Fitting a nanobody to a YlxR domain protein

A proline sits in a short loop between helices of the YlxR domain-containing protein from Tissierellia, with leucines, a phenylalanine and several charged side chains nearby. This surface is the target for a 121-residue nanobody. Every structure and binding effect here, however plausible, is computed rather than measured.

Target sequence: MRRCVVCMEGAPKNELLRIVKTDDGVVFDKSGKMNGRGAYVMKDEKCLLSPKLRDKLQAALKINIKNEDFEVLLDNIKKESE

Starting nanobody: EVQLVESGGGTVQPGGSLRLSCEVSGTISRIIFGGWDRQAPGKQRELVATISSNGWTYYADSVKGRFAISRDKDKNTVYLEMNNLKPEDTAVYYCDVAAYPPESDGQIESWGQGTQVTVSS

Computed backbone of the complex, before any changes:
């Protein structure tokens, strides 16, 4: 069980998306097996489209996310939710 | 400084339509998330609709099929088209925006003062 960084509710891993810090920024970890610090967000548009998403991810991963990297992350998460 | 100007509220009869606008001006690059909350007297504030910078949208179940959120990338404006309005849609509607600043990797958040929507005969 993991806690969503946006809503702070706990859920099984299969109800969450994992976002991972990498050397090149931040990526959606589709496999769930990437090494590194991860943060979890509910598979729920209320969390995924929250105005607080970026700040919550930055705090949980202890990084600053570049604007263009956040846009790429949003695109990848959108594709996963479609 | 970031300024939010909400408009388009008013009084309509059931079945009517309104278009809300939320114009964001000031020192921003572009909107990341734009959305609308609403609060009726005696009720909790609820999220109505959200749109992201990549066009991804969310709607509350109570408004799906009747409301459409959109944005104008060139004007930093978020719209809420409200169709087939019902008395239960009566509320103050608040714009909520997160935006990129022009020269940094930060985020600016702003909330509007609200615009009244009243649906009554």
């Amino acid at each position: 069980m993991r806690r969503c960084v946006v809503c702070m509710e706990g859920a099984p891993k299969n109800e969450l998306l994992r976002i991972v810090k990498t050397d090149d920024g931040v990526v959606f970890d589709k496999s769930g097996k990437m090494n590194g610090r991860g943060a979890y967000v509910m598979k729920d548009e209320k969390c995924l489209l929250s105005p607080k998403l970026r700040d919550k991810l930055q705090a949980a991963l202890k990084i600053n996310i570049k604007n263009e990297d956040f846009e790429v992350l949003l695109d990848n998460i959108k594709k996963e939710s479609e | 400084e970031v300024q939010l100007v909400e408009s388009g509220g008013g009084t309509v009869q059931p079945g009517g339509s309104l278009r809300l606008s939320c114009e964001v001006s000031g020192t921003i690059s572009r909107i990341i998330f734009g959305g609308w909350d609403r609060q009726a007297p005696g009720k909790q504030r609820e999220l109505v609709a959200t749109i992201s910078s990549n066009g991804w949208t969310y709607y509350a179940d109570s408004v799906k099929g009747r409301f459409a959120i959109s944005r104008d990338k060139d004007k930093n404006t978020v719209y809420l088209e409200m169709n087939n309005l019902k008395p239960e849609d009566t509320a103050v509607y608040y714009c909520d925006v997160a935006a990129y600043p022009p020269e940094s990797d930060g985020q600016i958040e702003s909330w509007g003062q609200g615009t009244q929507v009243t649906v009554s005969s």

Numbering runs sequentially along each chain, without an antibody scheme, and residues belong to the binder unless labelled as the target's. Each variant is built on and compared with the baseline, the best design so far.

F33D+S104Y+D105T replaces a CDR1 ring nestled among target L49, P51, F70 and L74, plus CDR3 residues that hydrogen-bond to target N67. Predicted binding trails the baseline by far. No reliable pose emerges, though putting a charge into that oily patch is a plausible cost.

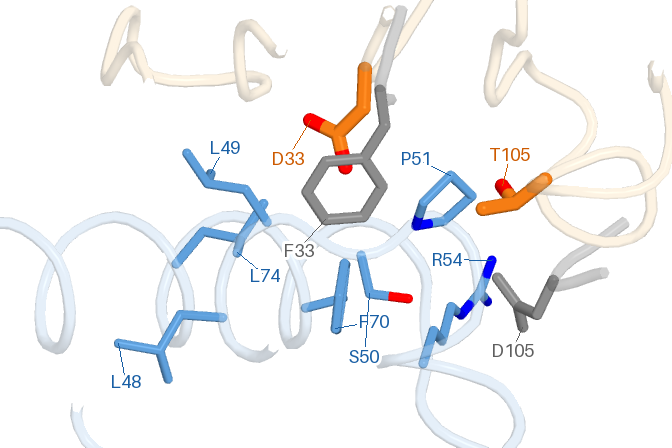
D105T and F33D, overlaid on the earlier pose near target L49, P51, R54 and F70, with old side chains gray, new ones orange and target residues blue. In every panel, a dashed line is a polar contact in that particular model; the text goes by what most predictions agree on, which may be fewer bonds.

R30P+D105G changes an arginine salt-bridged to target E71 and the aspartate lying against target K66 and N67. In terms of binding, the result is predicted to be inferior. The pose is uncertain, but proline restricts a backbone and glycine loosens it, so either could disturb its loop.

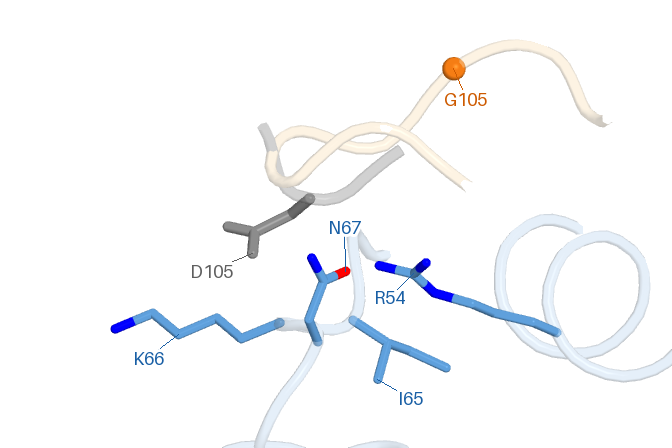
D105G, overlaid on the earlier pose beside target R54, K66 and N67.

G55D+A98L+Q107N alters a glycine grazing target K78, an alanine against target P51 and a glutamine hydrogen-bonded to that proline's backbone. The variant roughly keeps its predicted affinity, and the baseline stays. L98 still meets the proline and N107 bonds to target D55, perhaps offsetting hydrogen bonds lost at target E71.

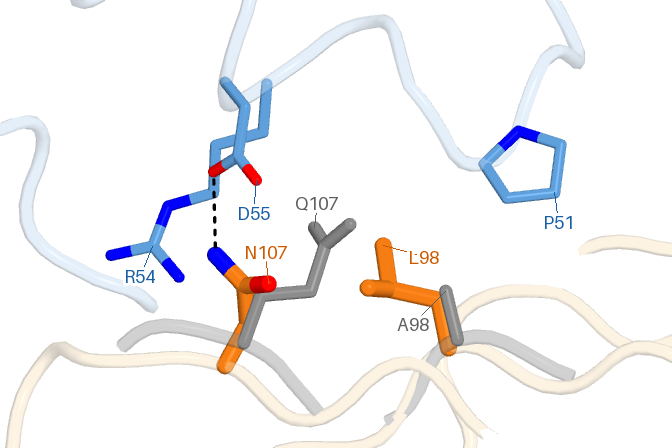
Q107N and A98L near target P51, R54 and D55.

R30Y+N54R replaces the arginine paired with target E71 and a CDR2 asparagine hydrogen-bonded to target L74, D75 and K78. Here's the deal: it is predicted to bind worse. The complex is too uncertain to read, although arginine may be too long for the asparagine's niche.

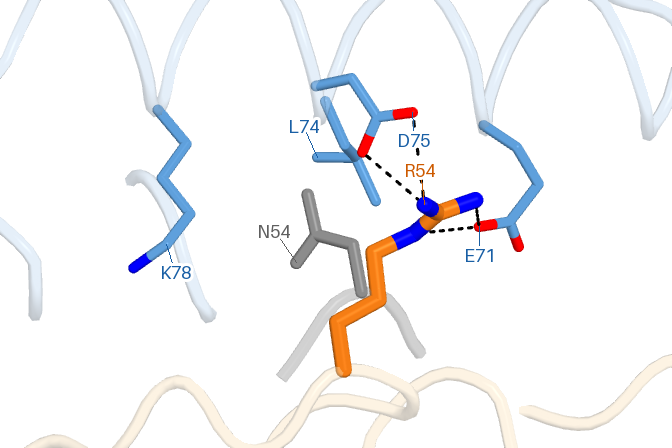
N54R among target E71, L74, D75 and K78.

R30L+T57F swaps that same arginine and a threonine that just brushes target L49. The computed result is much weaker binding. Leucine cannot form a salt bridge, but without a dependable pose the cause stays open.

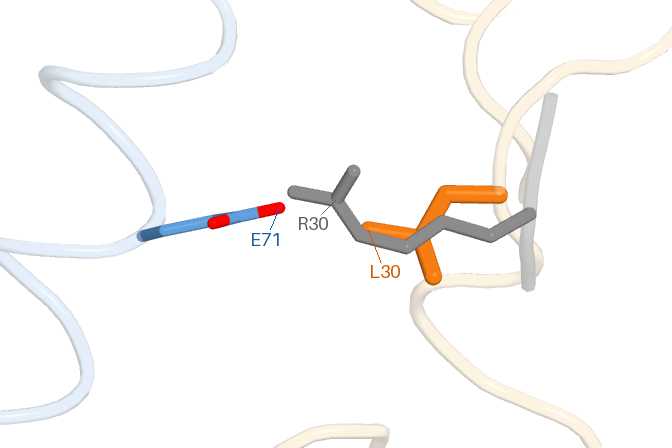
R30L beside target E71.

S53I+S104T changes a serine hydrogen-bonded to target E71 and another whose backbone bonds to target N67. Predicted binding surpasses the baseline, and both replacements carry forward. T104 keeps the backbone bond, while I53 rests against target E71. Glutamate has a nonpolar stem below its charge, which may suit isoleucine.

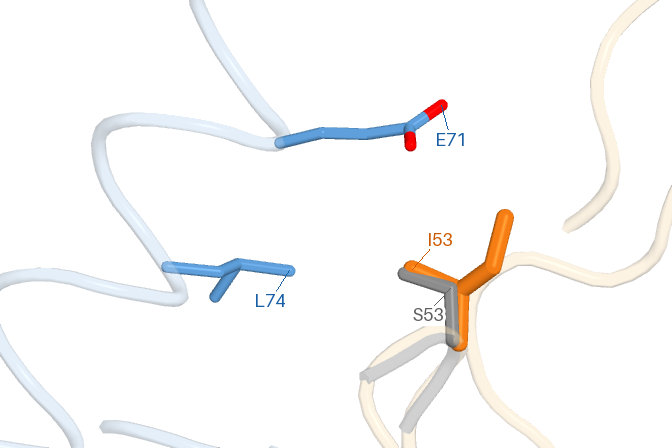
S53I near target E71 and L74.

N54Y+G55R+D105E alters CDR2 residues by target D75 and K78, along with the aspartate against target K66 and N67. The modelled binder is far inferior and has no trustworthy placement. All three side chains grow, so crowding is one possibility.

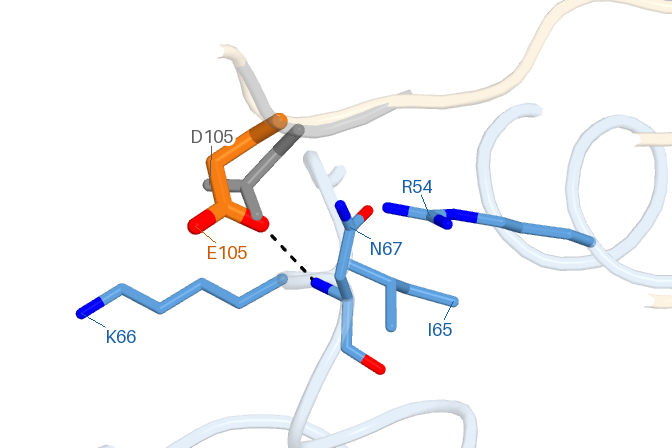
D105E beside target R54, I65, K66 and N67.

I32L+S52A changes an isoleucine against target F70 and a serine skimming target L49. The variant gains predicted affinity and becomes the baseline. L32 still meets target F70, and A52 lightly touches target L49 and L74. Contacts change little, though the pair may fit this greasy surface more comfortably.

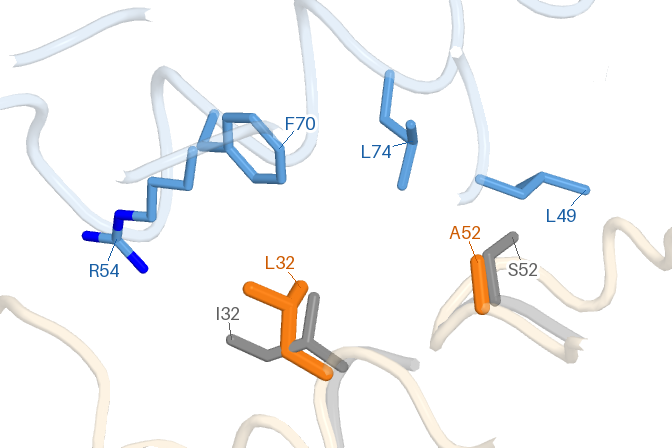
I32L and S52A near target L49, F70 and L74.

I53L+N54K+E109M replaces the isoleucine on target E71, the asparagine bonded to target D75 and a glutamate salt-bridged to target K52. The upshot is much worse predicted binding. L53 keeps its contact, K54 forms a salt bridge with target D75, and M109 lies against target P51 and K52. However, W56 loses touch with target S81, suggesting that CDR2 sits less snugly.

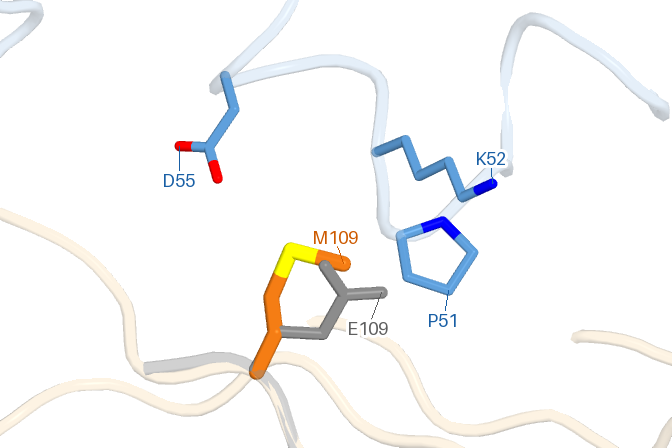
E109M beside target P51, K52 and D55.

I53S+P101L+G106Y changes the isoleucine on target E71, a proline with no stable contact and a glycine whose backbone bonds to target R54 and N67. Computed binding is essentially unaltered, so the baseline stays. S53 regains its hydrogen bond, while Y106 only grazes the target. A backbone bond from D105 to target R54 may help compensate.

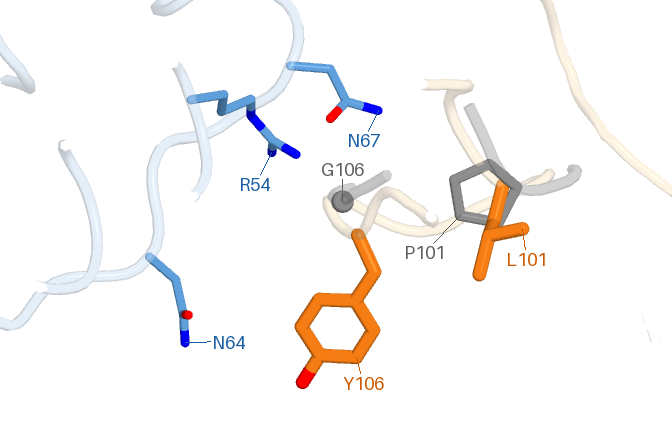
G106Y and P101L, with target R54, N64 and N67.

I53R+W56F replaces that isoleucine and a tryptophan spread across target E45, L48, L49, I77, K78 and S81. Predicted binding falls far behind the baseline. R53 makes a salt bridge with target E71 and F56 keeps the same neighbors, so the contacts offer little explanation. The smaller ring may fill the space less well.

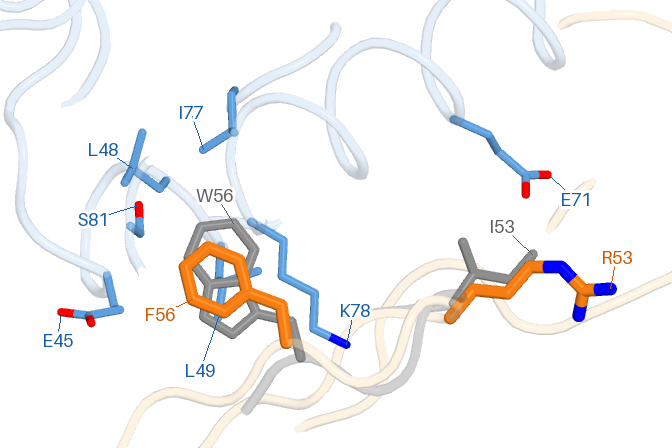
W56F and I53R with target L48, L49, E71, I77 and K78.

N54Y+Y100F changes the hydrogen-bond partners of target D75 and E71, respectively. For binding, the pair is expected to be far inferior. Both new rings touch those acids without bonding to them, and W56 again leaves target S81. Covering a carboxylate while removing its polar partner is probably costly.

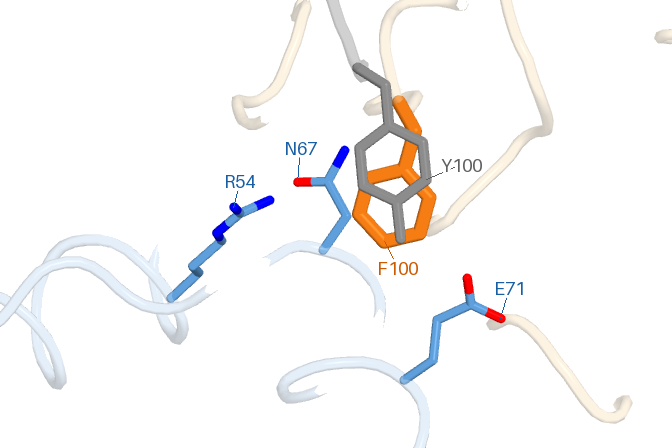
Y100F near target R54, N67 and E71.

D96F+E103G+E109L replaces three CDR3 acids: D96 touches target P51, E103 has no lasting contact, and E109 pairs with target K52. Predicted affinity rises, and all three replacements join the baseline. The salt bridge is gone, but F96 and L109 both press on target P51. Its nonpolar ring probably prefers this company, though shedding negative charge could also help.

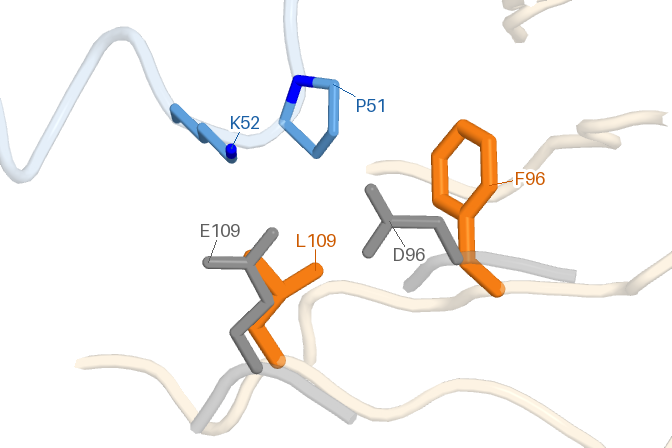
E109L and D96F beside target P51 and K52.

F33V+A98V swaps the ring among target L49, P51, F70 and L74 and an alanine now just brushing that proline. The verdict is much worse modelled binding. V98 rests on the proline, but V33 scarcely reaches even target L49, likely leaving the hydrophobic patch underfilled.

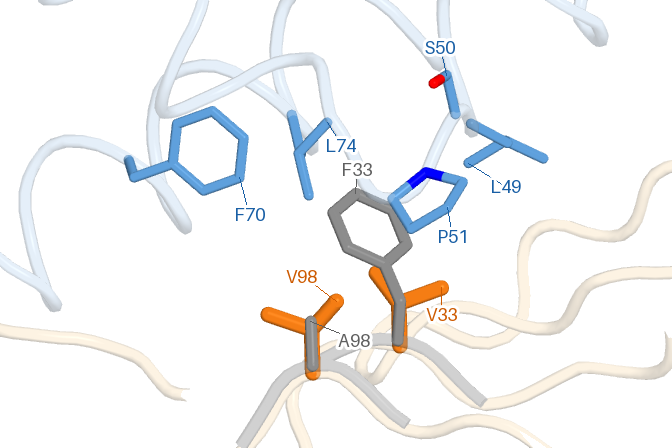
F33V and A98V near target L49, P51, F70 and L74.

D105N+G106P alters the aspartate against target K66 and N67 and the glycine backbone-bonded to target R54 and N67. Computed binding is far weaker. N105 makes only glancing contact, P106 makes none that lasts, and Y100 and T104 lose hydrogen bonds too. Proline, rigid and lacking an amide hydrogen, may help pull this stretch out of shape.

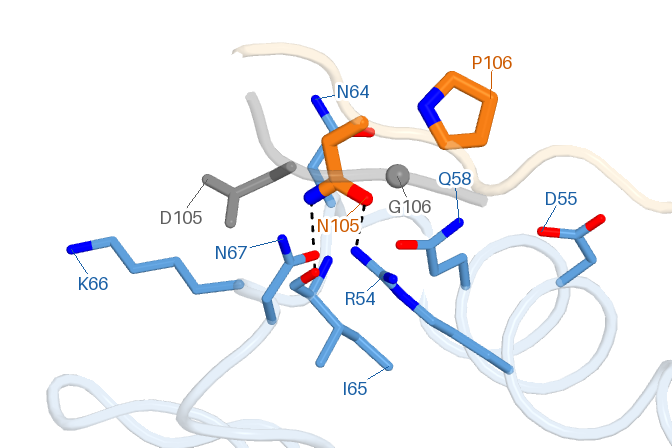
D105N and G106P with target R54, K66 and N67.

P101R+P102R+G106D replaces two prolines without steady target contacts and that same glycine. Predicted binding exceeds the baseline, and the trio is kept. Neither arginine settles on the target and D106 merely skims target N67, but D105 gains a backbone bond to target R54 and framework W111 meets target K52. The benefit may be indirect, through loop shape or overall charge.

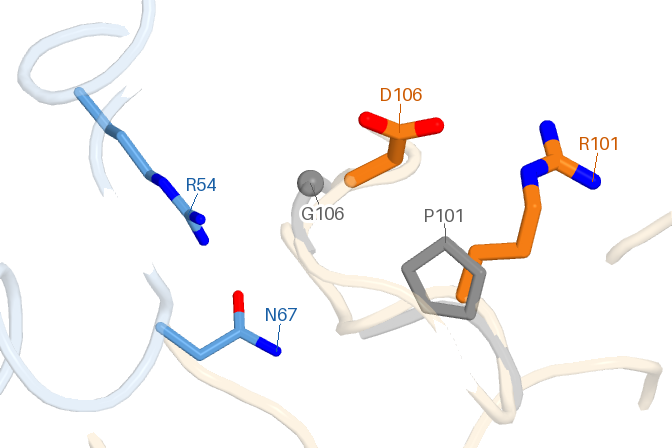
G106D and P101R, with target R54 and N67.

R30H+L32Y+Y58R changes an arginine now grazing target E71, the leucine on target F70 and a tyrosine across target E45, K46 and L49. The predicted binder is markedly inferior. Each new residue keeps its predecessor's neighbors, but T50 loses a hydrogen bond to target L49 and W56 no longer lies against target E45. A shift in CDR2 may be responsible.

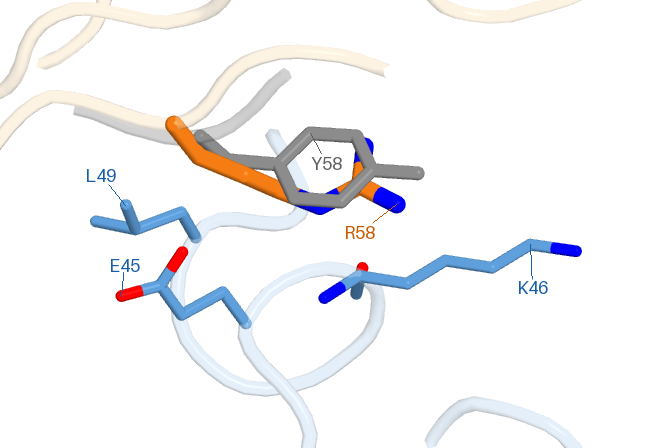
Y58R beside target E45, K46 and L49.

L32Y+N54K replaces the leucine on target F70 and the asparagine meeting target L74 and D75. Predicted affinity drops sharply. Y32 holds its contact and K54 forms a salt bridge with target D75, while W56 again parts from target S81. Both replacements appeared in earlier losing variants, so either longer side chain could be a poor fit.

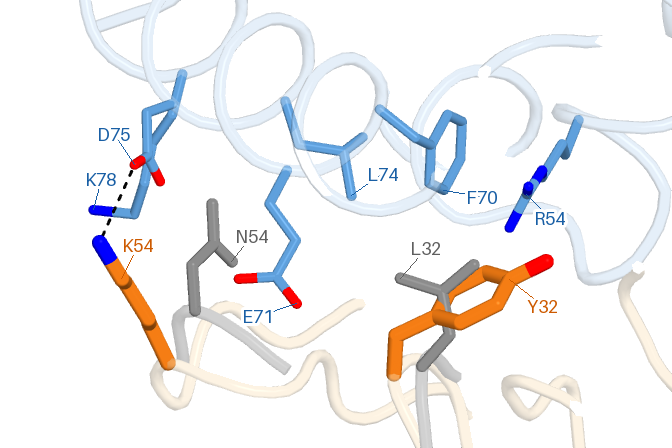
N54K and L32Y near target F70, L74 and D75.

I53H+D105Y changes the isoleucine on target E71 and the aspartate engaging target R54, K66 and N67. Here the prediction is much worse binding. H53 adds a hydrogen bond to target D75, but Y105 retains only the backbone bond to target R54, and Q107 and W111 lose contacts too. A loosened CDR3 could explain the drop.

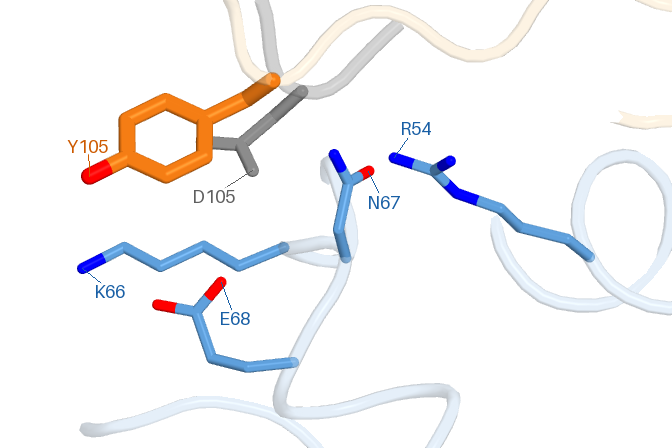
D105Y beside target R54, K66, N67 and E68.

The best design overall is I32L+S52A+S53I+D96F+P101R+P102R+E103G+S104T+G106D+E109L. It is predicted to bind far better than the starting nanobody, with a confidently modelled interface.

Final sequence: EVQLVESGGGTVQPGGSLRLSCEVSGTISRILFGGWDRQAPGKQRELVATIAINGWTYYADSVKGRFAISRDKDKNTVYLEMNNLKPEDTAVYYCFVAAYRRGTDDQILSWGQGTQVTVSS

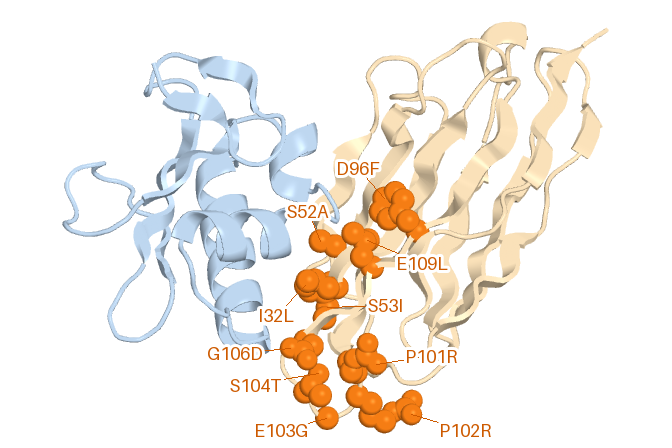
The final complex, with the target pale blue, the binder pale orange and side chains that differ from the start as orange spheres.

Since replacements always come in groups, the lessons for single positions are inferences. The predictions favor a hydrophobic center: phenylalanine at 33 over target L49, P51, F70 and L74, tryptophan at 56 spanning target L48 and I77, and tyrosine at 58 alongside. They also favor leucine at 32 on target F70, isoleucine at 53 against target E71, and nonpolar side chains at 96 and 109 around target P51.

Around that center, they favor specific polar partners: N54 for target D75, Y100 for target E71, and D105 for the target loop at K66 and N67. Position 106 is more forgiving, accepting aspartate or tyrosine in the combinations tried, although the proline variant fares badly. The changes to avoid are shrinking F33 or W56, enlarging N54 and replacing D105, and every variant that replaces R30 also falls behind. A new salt bridge to target E71 or D75 is no guarantee of better predicted binding on a surface that seems to reward close fit.